# Designing a nanobody against a DUF2293 protein

The target is a DUF2293 domain-containing protein from Mesorhizobium.

Target sequence: MTAPTGRRRAIAKALTALLPLAPYADMEKIRTDAGSVHMKTLPPTIAVWLATIAHIRHMHTDYEKLLAEGYDRDSARFFVIEQTNIMLTRWRATRLLDADDEEE

Starting nanobody, numbered sequentially: QVQLQESGGGLVQAGGSLRLSCAASGFPISRSASGWYRQAPGKEREFVAWIDSPSMISYADSVKGRFTISRDNAKNTVYLQMNSLKPEDTAVYYCARGDYDDYELLTYWGQGTQVTVSS

Computed backbone of the complex, before any changes:
């Protein structure tokens, strides 16, 4: 479950830089997920970003509701881009989802 | 079915340049992070470069300043421009894409393209 000490530090640093005003509970869940062994092939900054986006989709958008209504993942992810960016903005994130990259 | 096809490898003298391409086909993995890894004989596959979105790019320290990752969304293709090549850059280079959700990272790999740098 735990990453090497150096990787754990890099993840914590990347997370703090990305999400300076995120609530502690959200930060802890994202840190644990990004530091898990299944993400070890990703550089820390990318692991933190992917974990952040997944966390926000599931906990702070209509993503799970859309999936339950029968939308596929790509469609549900597209429909919640604005909701995800609103949350990222509230947390003063240094990155937002790029709408041009999300078009299909 | 997602498929990744690398091209552009070959033999080059030290100091030279190569440009690798990775074309994606099959079912879309939109909004996924893409990257390059390499594996020299007898060594573990190692990270080279990664691009998540136009504004989020990462490089291994050993290639920073010499390699540039980019992508062309219209062609669904990721590039690795490799300049100032050294013999230690010799490896099979693999394109990768990662998609993450529900605590599951799905990583898709290409078959690899050989890069050989002679001194």
């Amino acid at each position: 479950m735990t990453a090497p000490t150096g990787r754990r530090r890099a993840i914590a640093k990347a997370l703090t830089a990305l999400l300076p005003l995120a609530p502690y509970a959200d930060m802890e869940k994202i840190r644990t997920d990004a530091g898990s062994v299944h993400m070890k092939t990703l550089p820390p900054t990318i692991a933190v970003w992917l974990a952040t986006i997944a966390h926000i989709r599931h906990m702070h958008t209509d993503y799970e509701k859309l999936l339950a209504e029968g939308y596929d993942r790509d469609s549900a992810r597209f429909f919640v881009i604005e909701q995800t960016n609103i949350m990222l903005t509230r947390w003063r994130a240094t990155r937002l989802l790029d709408a041009d990259d999300e078009e299909e | 079915q997602v498929q990744l096809q690398e091209s552009g490898g070959g033999l080059v003298q030290a100091g030279g340049s190569l440009r690798l391409s990775c074309a994606a086909s099959g079912f879309p993995i939109s909004r996924s992070a893409s990257g390059w890894y390499r594996q020299a004989p007898g060594k573990e596959r190692e990270f080279v470069a990664w691009i998540d979105s136009p504004s989020m790019i990462s490089y291994a320290d050993s290639v920073k300043g010499r390699f540039t990752i980019s992508r062309d969304n219209a062609k669904n293709t990721v590039y690795l421009q490799m300049n100032s090549l050294k013999p230690e850059d010799t490896a099979v280079y693999y394109c990768a894409r990662g998609d993450y959700d529900d605590y599951e990272l799905l990583t898709y790999w290409g078959q690899g393209t050989q890069v050989t740098v002679s001194s």

All structures and effects on binding here are computed rather than measured.

## Design 1

Which way does R31H+P54I+D101A+D102S shift affinity? Binder Arg31 and Pro54 touch target Phe78 and Asp101, respectively, while binder Asp101 and Asp102 both engage target His58 and Arg73.

Prediction: Sharply downward, with no reliable pose. Removing acids that pair with the target's arginines may be costly.

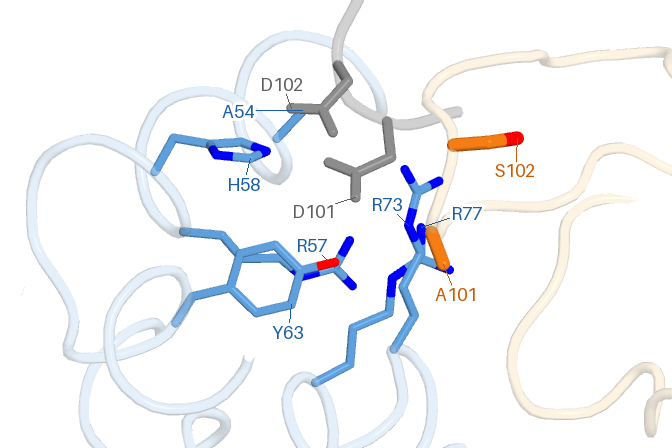
D101A+D102S overlaid on the earlier pose near target His58, Arg73 and Arg77, with old side chains gray, new ones orange and target residues blue. Only one of the repeated predictions is pictured each time, with dashes for its possible hydrogen bonds; the text counts only contacts that most of the models share.

## Design 2

Binder Arg31 touches target Phe78, binder Asp52 hydrogen-bonds to target Trp49, and binder Asp101 salt-bridges target Arg73 and Arg77. True or false: R31Y+D52K+S55K+D101A hardly changes binding?

Prediction: False; modelled binding deteriorates greatly. No clear pose emerges, and losing binder Asp101 is again a suspect.

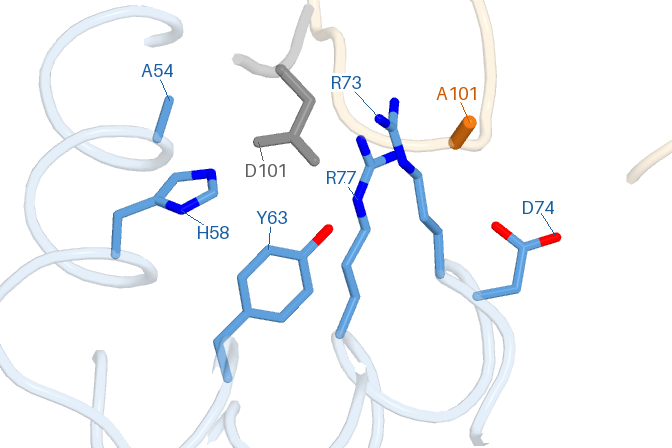
D101A overlaid on the earlier pose near target Tyr63, Arg73 and Arg77.

## Design 3

How does P28E+S30G+W50N+D102M fare? Binder Trp50 rests against target Ile46, and binder Asp102 pairs with target Arg73; the other two positions make little contact.

Prediction: It fares worse, and its placement is uncertain. Replacing tryptophan may sacrifice hydrophobic packing.

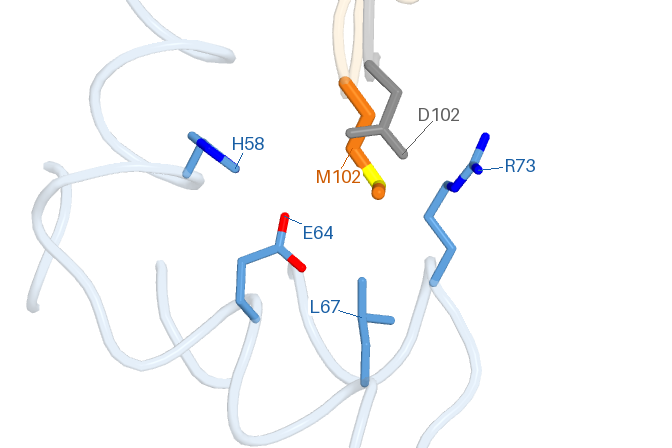
D102M near target His58, Leu67 and Arg73.

## Design 4

Binder Arg31 touches target Phe78, and binder Asp99 salt-bridges target Arg77. Where does R31T+D99I move affinity?

Prediction: Downward, without a dependable pose. Isoleucine cannot keep the salt bridge, which may contribute.

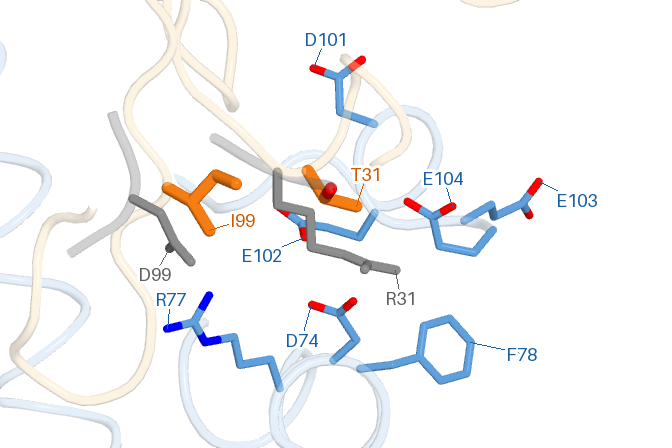
R31T+D99I overlaid on the earlier pose near target Arg77 and Phe78.

## Design 5

Binder Ser53 and Ser55 have no consistent target contact. Is it true that S53R+S55M changes binding very little?

Prediction: No; computed binding weakens. The pose is unresolved, and the original contacts do not explain why.

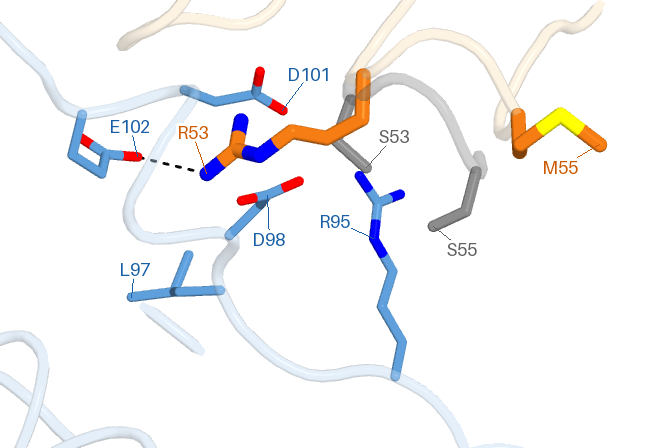
S53R+S55M near target Arg95, Leu97 and Asp98.

## Design 6

How does P28A+A33K+S58R+Y103F compare with the current lead, still the starting nanobody? Binder Tyr103 lies against target Asp33; the other three make glancing contact at most.

Prediction: It does far worse, with no settled pose. Two long, positive side chains may fit poorly where small ones sat.

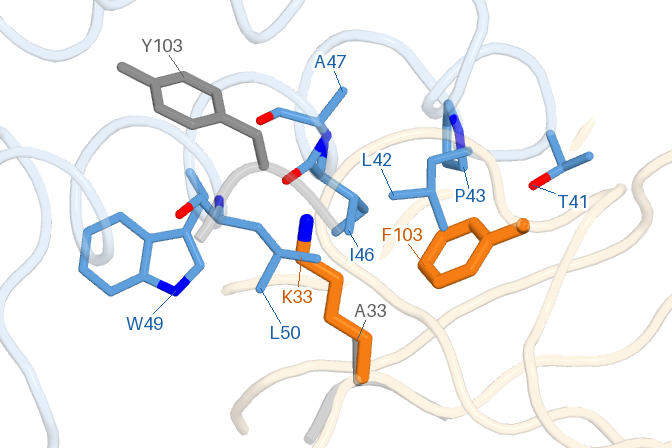
A33K+Y103F overlaid on the earlier pose, with target Leu42, Ile46 and Leu50.

## Design 7

In CDR3, the binder's third recognition loop, Gly98 lacks a steady partner and Asp102 engages target His58 and Arg73. Which way does G98L+D102F shift affinity?

Prediction: Upward; this becomes the current lead. Binder Phe102 packs against target His58, Leu67 and Arg73, while binder Leu98 grazes target Leu42. Added nonpolar contact may outweigh the lost salt bridges to target Arg73, though neither mutation is tested alone.

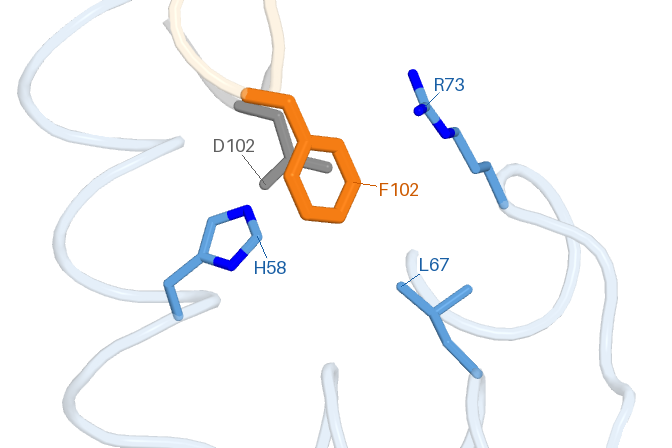
D102F beside target His58, Leu67 and Arg73.

## Design 8

True or false: P54A+D99E+F102Y+Y103G leaves binding much the same? Binder Pro54, Asp99, Phe102 and Tyr103 contact target Asp98 (lightly), Arg77, Leu67 and Asp33, respectively.

Prediction: False; expected binding declines. Binder Glu99 keeps its salt bridge but nears negative target Asp74, binder Tyr102 leaves target Leu67, and binder Gly103 offers little contact. Both repulsion and lost packing are plausible causes.

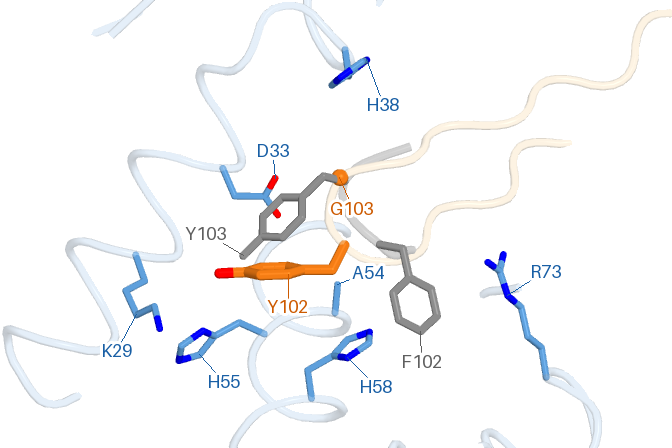
F102Y+Y103G near target Asp33, His38 and His58.

## Design 9

Binder Tyr100 hydrogen-bonds to target Asp33 and His38 and nestles against target Met39, Leu50 and Ala54; binder Phe102 covers target Leu67. How does Y100E+F102H fare?

Prediction: Much worse, with no trustworthy pose. Glutamate probably suits neither the nonpolar pocket nor its acidic neighbor.

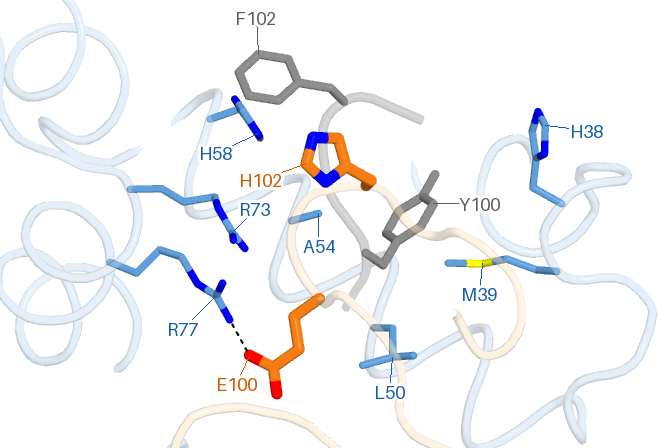
Y100E+F102H near target Met39, Leu50 and His58.

## Design 10

In which direction does Y100R+Y103F move affinity? Both binder tyrosines touch target Asp33, with binder Tyr100 also filling the nonpolar pocket.

Prediction: Downward, and placement is unclear. The pocket may prefer a ring to either charge, although the second mutation could contribute.

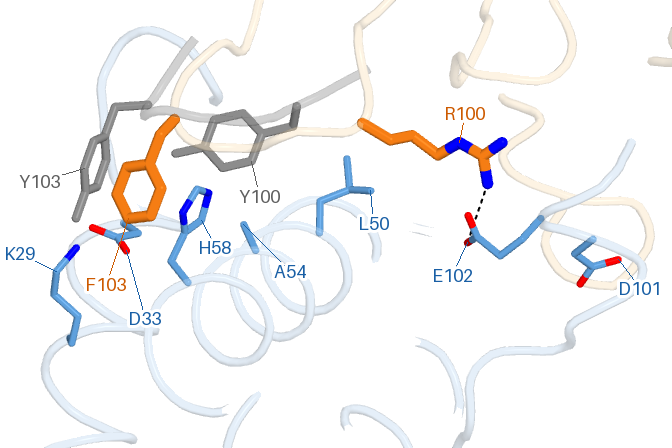
Y100R+Y103F near target Asp33, Leu50 and Ala54.

## Design 11

Is it true that I29V+M56F+D99E+Y100F barely alters binding? Binder Ile29 has no regular partner, while binder Met56, Asp99 and Tyr100 contact target Trp49, Arg77 and the pocket, respectively.

Prediction: True, so the current lead stays. Binder Phe56 preserves packing, and binder Glu99 pairs with target Arg73 and Arg77. Binder Phe100 fills the pocket without tyrosine's hydrogen bonds, suggesting the hydroxyl is dispensable.

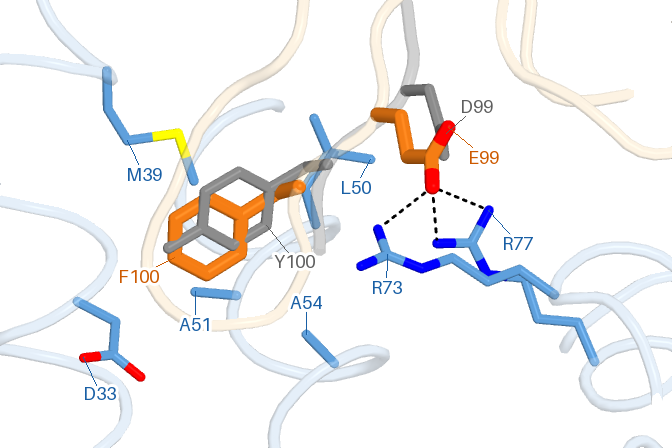
D99E+Y100F near target Met39, Leu50, Arg73 and Arg77.

## Design 12

How does S34T+P54A+M56F+F102D perform? Binder Ser34 and Pro54 make little contact, binder Met56 meets target Trp49 and Arg95, and binder Phe102 covers target Leu67.

Prediction: It performs worse. Binder Asp102 regains its polar contacts but lacks the ring's packing, and binder Phe56 only brushes target Arg95. Reduced packing is the likely cost.

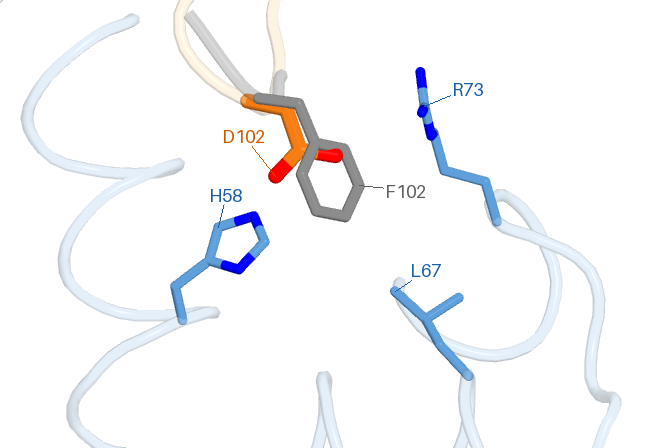
F102D beside target His58, Leu67 and Arg73.

## Design 13

Binder Ser30, Arg31 and Asp52 touch target Asp101, Phe78 and Trp49 (lightly), respectively, and binder Tyr100 occupies the pocket. Which way does S30M+R31Q+D52N+Y100F shift affinity?

Prediction: Strongly upward; this becomes the current lead. The pose shifts, setting binder Met30 against target Asp74 and Phe78. Binder Gln31 meets target Ile53, Arg77 and Leu97 and hydrogen-bonds to target Arg57. Binder Asn52 hydrogen-bonds to target Trp49, and binder Phe100 keeps the pocket. Closer engagement of the first loop, CDR1, may explain the gain, but no mutation earns sole credit.

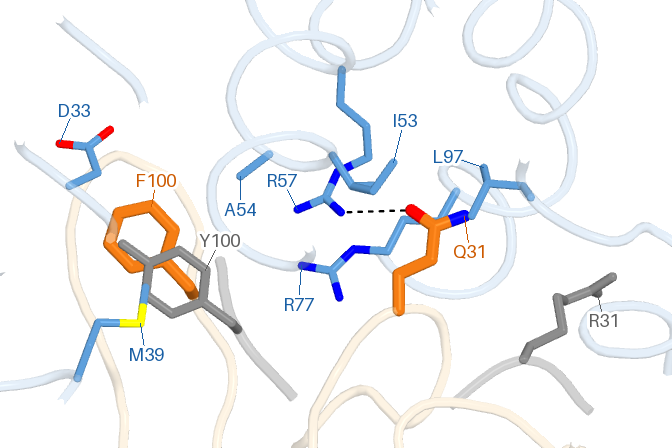
R31Q+Y100F near target Met39, Ile53, Arg57 and Leu97.

## Design 14

True or false: P28I+Q31Y+S55R+Y103W has little effect on binding? Binder Pro28 and Tyr103 rest on target Arg73 and Lys29, respectively; binder Gln31 and Ser55 hydrogen-bond to target Arg57 and Arg95.

Prediction: False; modelled binding falls steeply. Binder Tyr31 reaches target Ile81 but lacks the bond to target Arg57, and CDR1 loses its backbone bonds to target Asp74. The bulkier residues may unseat the loop.

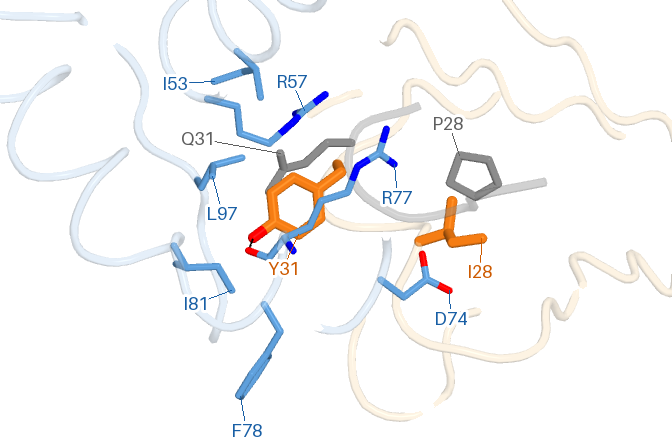
P28I+Q31Y near target Arg57, Asp74 and Ile81.

## Design 15

How does M30Y+Q31D+W50H+F102M fare? Binder Met30, Gln31, Trp50 and Phe102 contact patches around target Phe78, Arg57, Leu42 and Leu67, respectively.

Prediction: Far worse. Binder Tyr30 moves to target Ile81, binder Asp31 and His50 make only faint contact, and binder Met102 retains just target His58. Looser packing at several sites probably adds up.

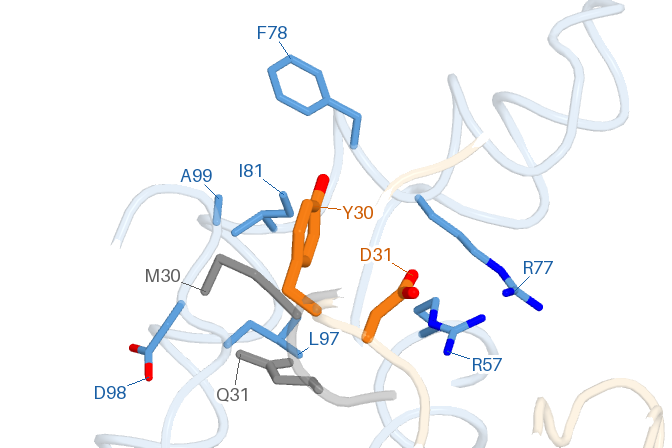
M30Y+Q31D near target Arg57, Phe78 and Ile81, with the old binder overlaid on the new pose.

## Design 16

Binder Ser55 hydrogen-bonds to target Arg95, and binder Leu105 leans on target His38 and Met39. Where does S55G+L105V take affinity?

Prediction: Downward. Binder Gly55 loses the bond, binder Val105 reaches only target His38, and some CDR1 contacts disappear. Shortening these side chains may cost more than new contacts elsewhere repay.

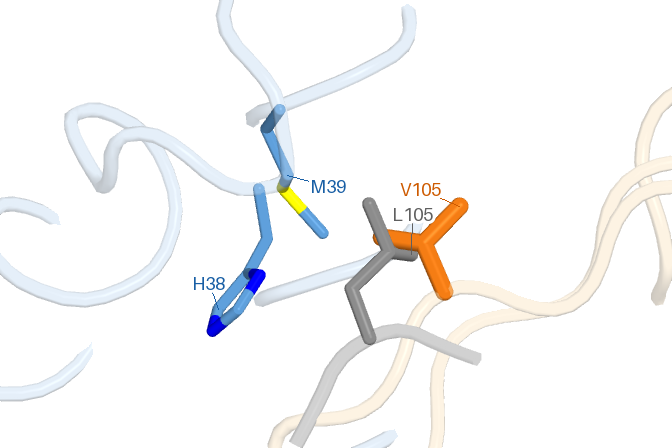
L105V beside target His38 and Met39.

## What does this target want?

Design 13 is the best overall, with a confidently modelled interface and far better predicted binding than the start. It carries S30M+R31Q+D52N+G98L+Y100F+D102F.

Final sequence: QVQLQESGGGLVQAGGSLRLSCAASGFPIMQSASGWYRQAPGKEREFVAWINSPSMISYADSVKGRFTISRDNAKNTVYLQMNSLKPEDTAVYYCARLDFDFYELLTYWGQGTQVTVSS

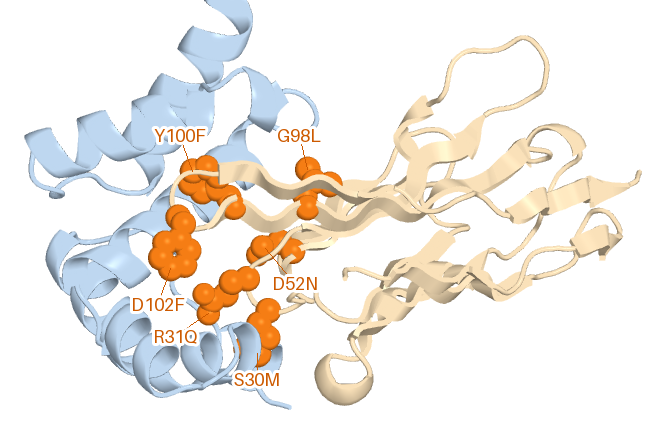
The final complex, with the target pale blue, the binder pale orange and changed side chains as orange spheres.

The predictions favor a CDR3 that combines acids with rings. Acids at binder positions 99 and 101 pair with target Arg73 and Arg77, an aromatic at binder 100 fills the pocket lined by target Met39, Leu50 and Ala54, and binder Phe102 covers target His58 and Leu67. They also favor flexible, nonpolar Met30 and neutral, polar Gln31 in the binder's CDR1, supported by hydrogen bonds from binder Asn52 and Ser55 and packing from binder Pro28, Trp50, Met56 and Leu105.

Because the mutations come in groups, individual roles remain inferences. With that caution, the predictions disfavor removing the acids at binder 99 or 101, placing a charge at 100, crowding 30 or 31 with tyrosine, and shrinking the side chains at 50 or 105.